The surface that this nanobody covered on its target, a HicA family toxin from Clostridia, was made of two helical segments, the neighbouring loops and a small piece of strand. It mixed hydrophobic side chains with polar and charged ones.

Target sequence: MGEKLPVISGKDLVKFFLKNGCELKRVKGSHHVILSKFNNQIFVVPVHSNEKIDRGLLKAIIKQSGLDMDQFIDMIKV

Starting nanobody: QVQLQESGGGLVQPGGSLRLSCAASGSTSRIFATGWYRQPPGKQREWVATIFSNGRTNYADSVKGRFAISRDNAKNTVYLQMNDLKPEDTAVYYCNAIYPGRESWGQGTQVTVSS

Modelled complex:
């Protein structure tokens, strides 16, 4: 049983980041522009209704936010 | 329900060193990141460094190579070792702990670097 990347929508991923101290800077179309609390860098989460984010894109977003994947997985369980 | 207490600030000359402490109490087992921020006089609060629960660290470019963040889990305390201090490092330094769905801030400690 290996570590599994959760299936999550862009909407819920934005909620996750804001709940954990990140700041929503602006929304342009589907692009939610977020300032990361973890590395002070701007990154974008695409939000398309309740559609789930592709796994590759999710990995890229998590890396851009300054979290490692194990931390992300641990944080979303709560 | 995490309370943070900073200490270790003071007045130092340029080139000097200080070690700041951020002692955590309360429900500390779920803290996944602790960070240091600073607010220079008349400026906005800015990020300095972060340490994650797994030990990984990140630093602002302005402090890389001079500051080191570390943790002592037995004491529930995160440290910021500040070396080669410069006048532009003068600020109130705050610690911040992030845990699931919440964050806590300390009250701040003054660091003044002046000749």
């Amino acid at each position: 049983m290996g570590e599994k990347l959760p299936v999550i929508s862009g909407k819920d991923l934005v909620k996750f980041f804001l709940k954990n101290g990140c700041e929503l800077k602006r929304v342009k179309g589907s692009h939610h522009v977020i300032l990361s609390k973890f590395n002070n860098q701007i990154f974008v989460v695409p939000v398309h209704s309740n559609e789930k984010i592709d796994r590759g894109l999710l990995k890229a977003i998590i890396k851009q936010s300054g979290l490692d994947m194990d931390q992300f997985i641990d944080m979303i369980k709560v | 329900q995490v309370q943070l207490q900073e200490s270790g600030g003071g007045l130092v000359q340029p080139g000097g060193s200080l070690r700041l402490s951020c002692a955590a109490s309360g429900s500390t087992s779920r803290i996944f990141a602790t960070g240091w921020y600073r607010q220079p006089p008349g400026k906005q609060r800015e990020w300095v460094a972060t340490i994650f629960s797994n030990g990984r660290t990140n630093y602002a470019d302005s402090v890389k190579g001079r500051f080191a963040i570390s943790r002592d889990n037995a004491k529930n305390t995160v440290y910021l070792q500040m070396n080669d201090l410069k006048p532009e490092d003068t600020a109130v330094y705050y610690c911040n702990a992030i845990y699931p769905g919440r964050e806590s801030w300390g009250q701040g400690t003054q660091v003044t670097v002046s000749s």

Every structure and every effect on binding described here came from computation rather than experiment. Residues are numbered sequentially along each chain, not by an antibody scheme.

## Mutant 1: positions 56 and 96

With arginine 56 to serine in CDR2 and asparagine 96 to glutamate in CDR3, predicted affinity stayed about level with that of the starting design. Neither molecule could be placed reliably on the target, so there were no contacts to compare. The starting design was retained.

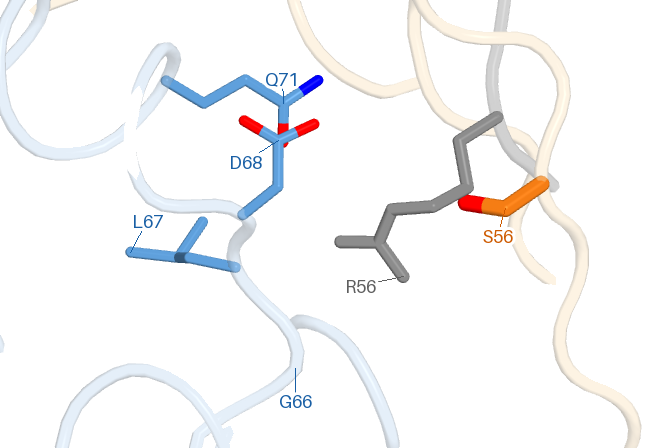
Binder arginine 56 to serine near target Gly66, Leu67, Asp68 and Gln71, with the old side chain gray, the new one orange and target residues blue. Throughout, dashed lines are the polar contacts of just the one model drawn; some don't hold up in repeat predictions, and the text doesn't count them.

## Mutant 2: positions 32 and 100

Phenylalanine 32 to arginine in CDR1, together with proline 100 to glycine in CDR3, appeared to improve predicted binding. A defined complex emerged, in which the binder's Arg32 lay against target Asp74 and Met75 and formed a salt bridge with the aspartate. Binder Gly100 made no lasting contact, though it may have loosened its loop. Neither substitution could be credited alone, and both were carried forward.

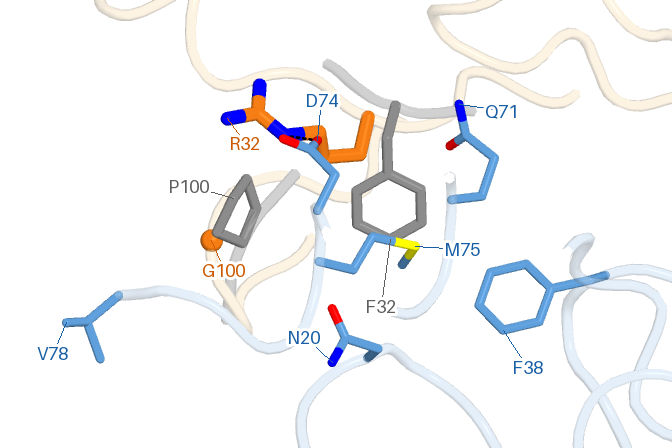
Binder phenylalanine 32 to arginine and proline 100 to glycine, with target Asn20, Phe38, Gln71, Asp74, Met75 and Val78.

## Mutant 3: position 53

With serine 53 to glutamine in CDR2, the complex was modelled as about as tight as that of the best design so far. The serine had hydrogen-bonded to target Gln71, whereas the longer glutamine only grazed target Asp74. That hydrogen bond seemed dispensable, but the exchange brought no gain and Ser53 stayed.

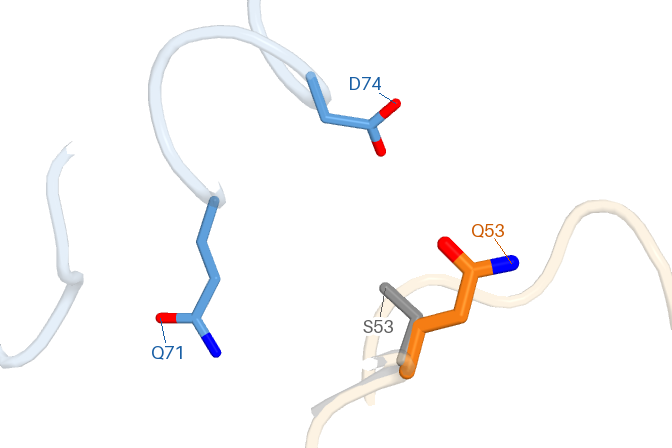
Binder serine 53 to glutamine, beside target Gln71 and Asp74.

## Mutant 4: position 101

The glycine 101 to serine mutant, altered in CDR3, performed worse in the predictions than the best design so far. The glycine had only brushed target Lys19 and Asn20, and with serine the binder had no dependable placement. So little contact could hardly explain the loss, and the substitution was dropped.

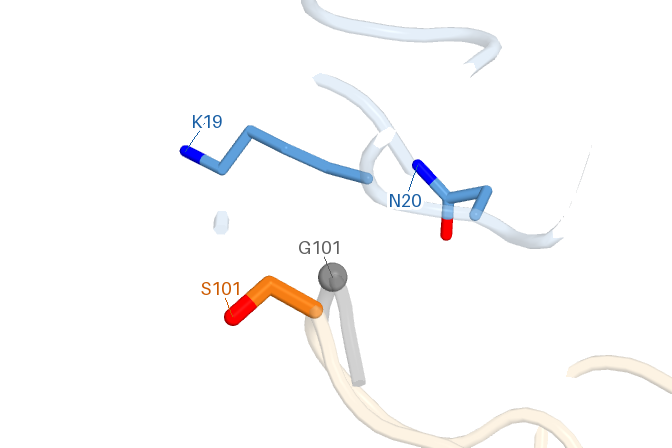
Binder glycine 101 to serine, near target Lys19 and Asn20.

## Mutant 5: position 101

Glycine 101 to alanine gave a weaker predicted binder than the best design so far. The light contact with target Lys19 and Asn20 again gave way to an uncertain complex. Since even a methyl group was unfavorable, the loop perhaps needed a backbone conformation or a close approach that only glycine allowed. Gly101 was kept.

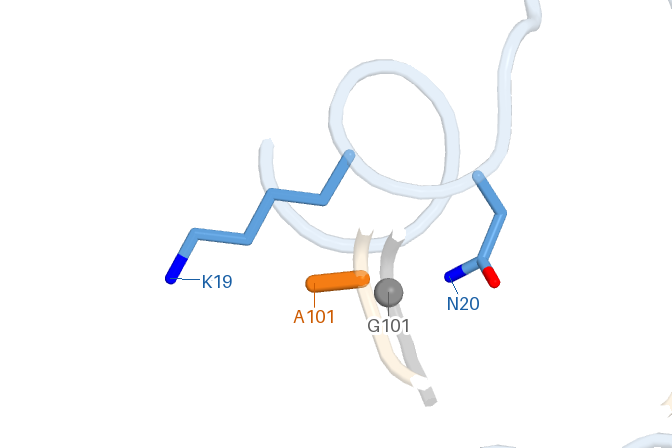
Binder glycine 101 to alanine, near target Lys19 and Asn20.

## Mutant 6: positions 32 and 58

For arginine 32 to glycine with asparagine 58 to aspartate in CDR2, the computed interface was far worse than that of the best design so far. No reliable complex remained. Glycine removed the side chain that had met target Asp74 and Met75, while aspartate lacked the amide with which binder Asn58 had bonded to the backbone of target Phe38. Either loss could have been responsible, and both substitutions were discarded.

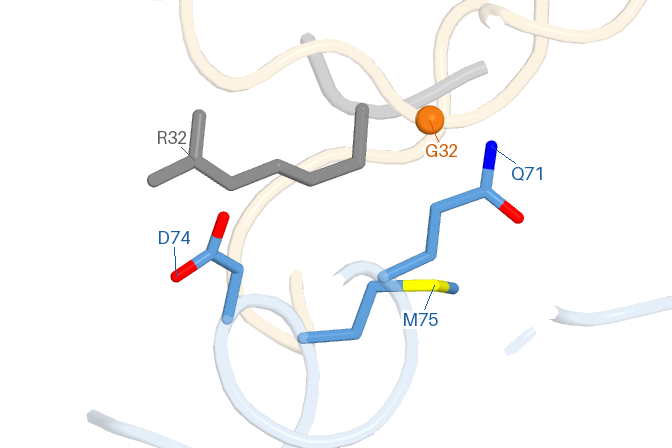
Binder arginine 32 to glycine, facing target Gln71, Asp74 and Met75.

## Mutant 7: position 52

With phenylalanine 52 to tyrosine in CDR2, predicted affinity sank far below that of the best design so far. The phenylalanine had rested against target Phe38, Leu67 and Gln71, but the tyrosine mutant found no settled position. The added hydroxyl probably lacked room or a bonding partner in this largely hydrophobic site. It was not adopted.

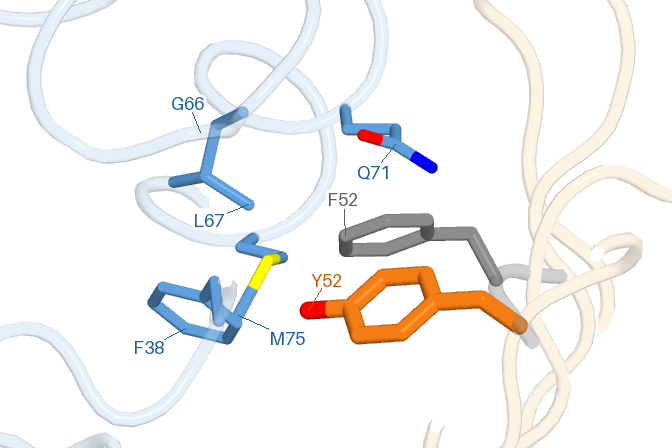
Binder phenylalanine 52 to tyrosine, among target Phe38, Gly66, Leu67, Gln71 and Met75.

## Mutant 8: positions 52 and 54

Phenylalanine 52 to leucine and asparagine 54 to arginine, both in CDR2, appeared to improve predicted binding greatly. Leucine touched the same target residues as phenylalanine, with less bulk. The asparagine had hydrogen-bonded to target Asp68 and leaned on Gln71. The arginine instead lay along target Asp70, Gln71 and Asp74, forming a backbone hydrogen bond to Gln71 and a salt bridge with Asp74.

Binder Ala33 and Thr50 now reached target Phe38, and binder Ser53 gained a backbone hydrogen bond to Gln71, suggesting that the loops had seated more closely. This came despite binder Arg32 releasing target Asp74 and binder Arg56 losing a salt bridge with target Asp68. Both substitutions were carried forward, their separate shares unresolved.

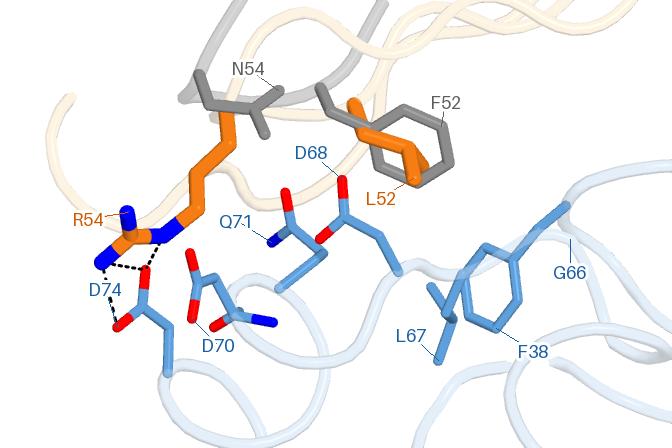
Binder phenylalanine 52 to leucine and asparagine 54 to arginine, with target Phe38, Leu67, Asp68, Asp70, Gln71 and Asp74.

## Mutant 9: positions 58 and 101

With asparagine 58 to aspartate and glycine 101 to serine, the modelled complex was far less tight than that of the best design so far. Binder Asp58 still touched target Asn39 but lost the asparagine's hydrogen bonds to the backbone of target Phe38 and Gly66, plausibly because a carboxylate cannot donate to carbonyl oxygens. Binder Ser101 grazed only target Lys19, and binder Ile98 left target Asn20. Serine had already been unfavorable alone, so both substitutions may have contributed. Neither was kept.

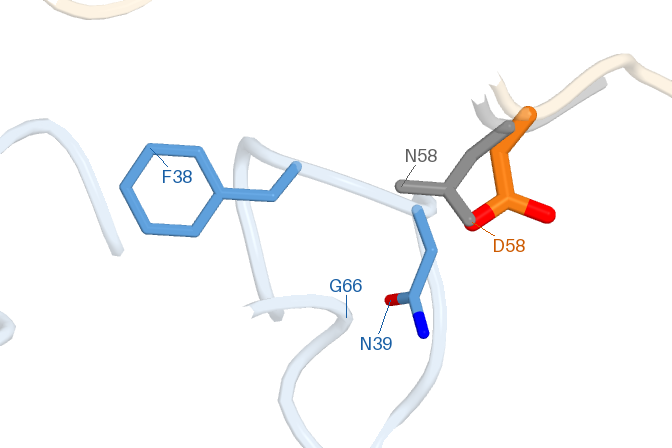
Binder asparagine 58 to aspartate, beside target Phe38, Asn39 and Gly66.

## Mutant 10: positions 52 and 96

The mutant combining leucine 52 to aspartate with asparagine 96 to phenylalanine performed far worse in the predictions than the best design so far. It could not be positioned with confidence. A charge against target Phe38 and Leu67 would be costly to bury, although the bulky ring replacing binder Asn96, which had just touched target Lys37, could also have interfered. The pair was set aside.

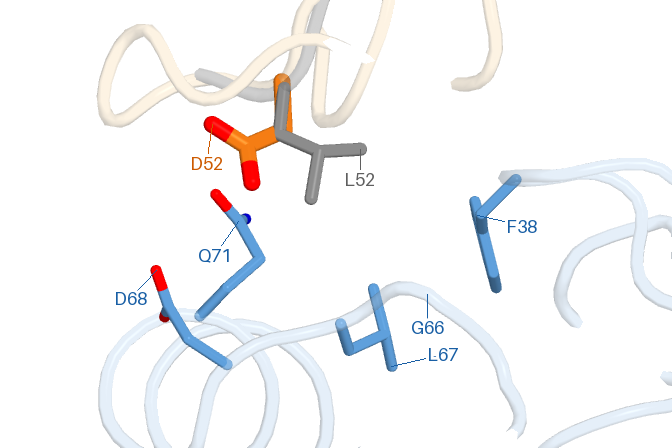
Binder leucine 52 to aspartate, laid onto the earlier design's pose, with target Phe38, Gly66, Leu67, Asp68 and Gln71.

## Mutant 11: positions 54 and 98

Arginine 54 to isoleucine with isoleucine 98 to leucine in CDR3 gave a much weaker predicted binder than the best design so far. Binder Ile54 sat against target Asp68 and Gln71 and kept the backbone hydrogen bond, but could not pair with Asp74. Binder Leu98 held target Asn20 while trading Lys37 for Phe38. The lost salt bridge seemed the likelier cause, even though binder Arg56 regained its own with target Asp68. Neither substitution was retained.

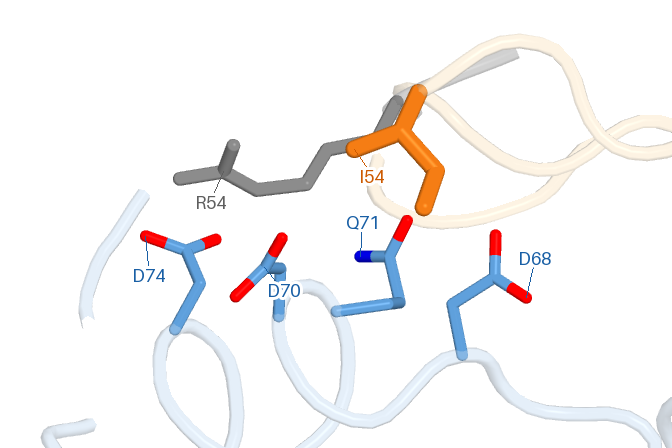
Binder arginine 54 to isoleucine, beside target Asp68, Asp70, Gln71 and Asp74.

## Mutant 12: positions 58 and 101

For asparagine 58 to aspartate with glycine 101 to arginine, the computed interface fell far short of that of the best design so far. No dependable complex formed. Aspartate again removed the amide that bonded to the target backbone, and arginine put a large positive side chain near target Lys19. Their effects could not be separated, and both were dropped.

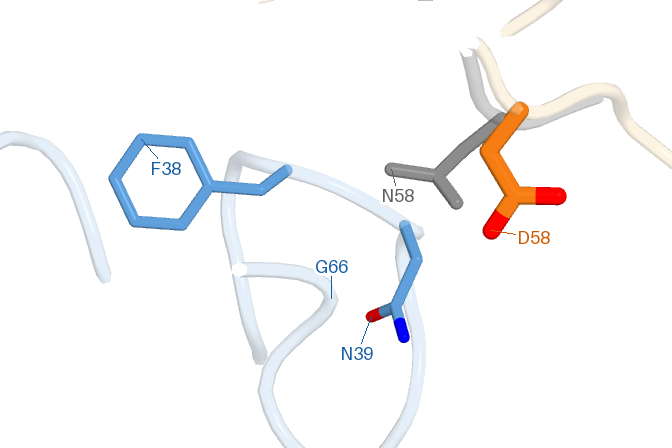
Binder asparagine 58 to aspartate, laid onto the earlier design's pose, with target Phe38, Asn39 and Gly66.

## Mutant 13: position 56

With arginine 56 to lysine, predicted affinity stayed about level with that of the best design so far. Both side chains lay against target Gly66 and hydrogen-bonded to its backbone, so either long, positive donor seemed adequate. Arg56 remained.

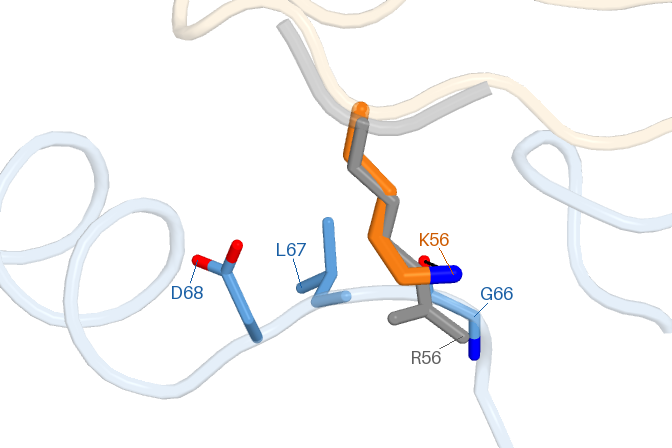
Binder arginine 56 to lysine, near target Gly66, Leu67 and Asp68.

## Mutant 14: position 98

Isoleucine 98 to aspartate appeared to have little effect on predicted binding. Aspartate kept the contact with target Lys37 but not with Asn20, and binder Tyr37 lost its hydrogen bond to that lysine. A negative charge near the lysine may have offset these losses. Ile98 stayed.

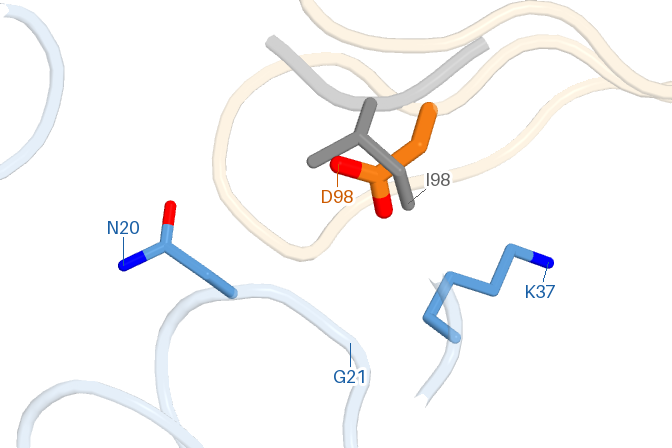
Binder isoleucine 98 to aspartate, with target Asn20, Gly21 and Lys37.

## Mutant 15: positions 54 and 98

With arginine 54 to asparagine and isoleucine 98 to tryptophan, the complex was modelled as far less tight than that of the best design so far. Binder Asn54 returned to target Asp68 and gave up Asp74, and binder Ser53 lost its backbone hydrogen bond to target Gln71. Binder Arg32 recovered its salt bridge with Asp74, and binder Trp98 lay on target Asn20 and Gly21, bonding to the Asn20 backbone. These gains did not compensate, which again pointed to Arg54, though the tryptophan may have carried its own cost. Both substitutions were discarded.

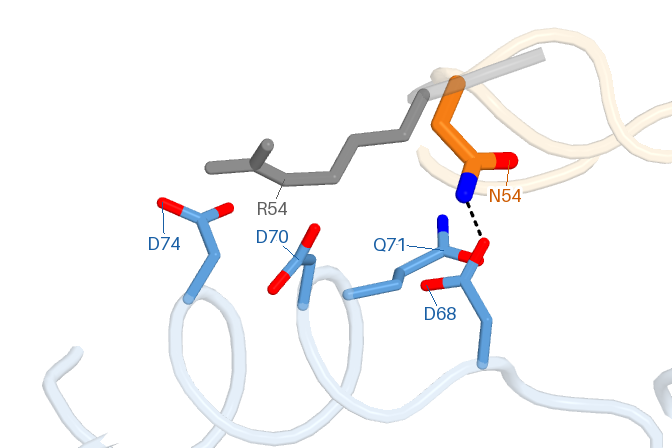
Binder arginine 54 to asparagine, beside target Asp68, Asp70, Gln71 and Asp74.

## Mutant 16: position 32

The arginine 32 to tryptophan mutant performed better in the predictions than the best design so far. The arginine had been touching only target Met75, whereas tryptophan spread across Asp74, Met75 and Val78. Binder Arg54 lost some packing against Asp74 but kept the salt bridge. With that charge already paired, a broad ring probably suited the adjoining hydrophobic surface better. The substitution was kept.

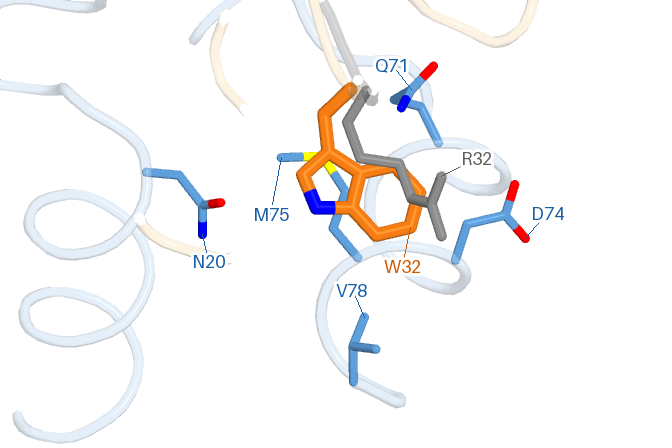
Binder arginine 32 to tryptophan, with target Asn20, Gln71, Asp74, Met75 and Val78.

## What the target favored

Mutant 16 was the best design overall, with a confidently modelled interface and far better predicted binding than the start. It carried phenylalanine 32 to tryptophan, phenylalanine 52 to leucine, asparagine 54 to arginine and proline 100 to glycine.

Final nanobody: QVQLQESGGGLVQPGGSLRLSCAASGSTSRIWATGWYRQPPGKQREWVATILSRGRTNYADSVKGRFAISRDNAKNTVYLQMNDLKPEDTAVYYCNAIYGGRESWGQGTQVTVSS

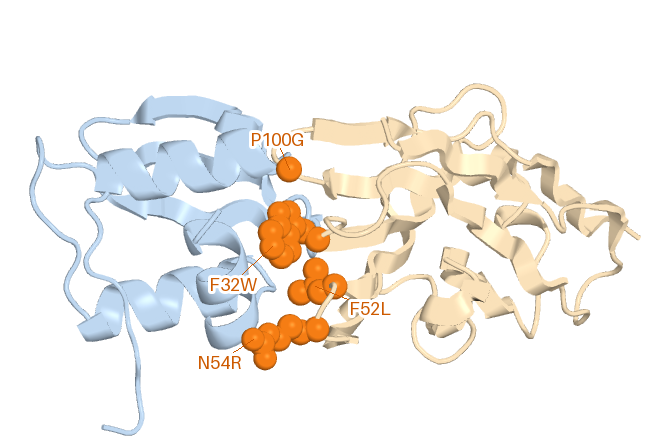
The final complex, with the target pale blue, the binder pale orange and the side chains that differ from the start as orange spheres.

The predictions favored an interface centred on CDR2: a compact hydrophobic side chain at binder position 52 against target Phe38 and Leu67, arginine at 54 to pair with target Asp74, and asparagine at 58 to bond to the target backbone. Beside these, they favored a broad aromatic ring at binder position 32 over target Met75 and Val78, and glycine at 101. Binder Tyr37, Asn96 and Glu103 made polar contacts with target Lys37, and binder Trp47 covered target Asn39 and Asn40, though their individual worth was not established. Binder positions 53, 56 and 98 each tolerated a substitution.

The predictions argued against tyrosine at binder position 52 and against even small side chains at 101. Less directly, since the evidence came from double mutants, they disfavored aspartate at 52 or 58 and the loss of arginine at 54.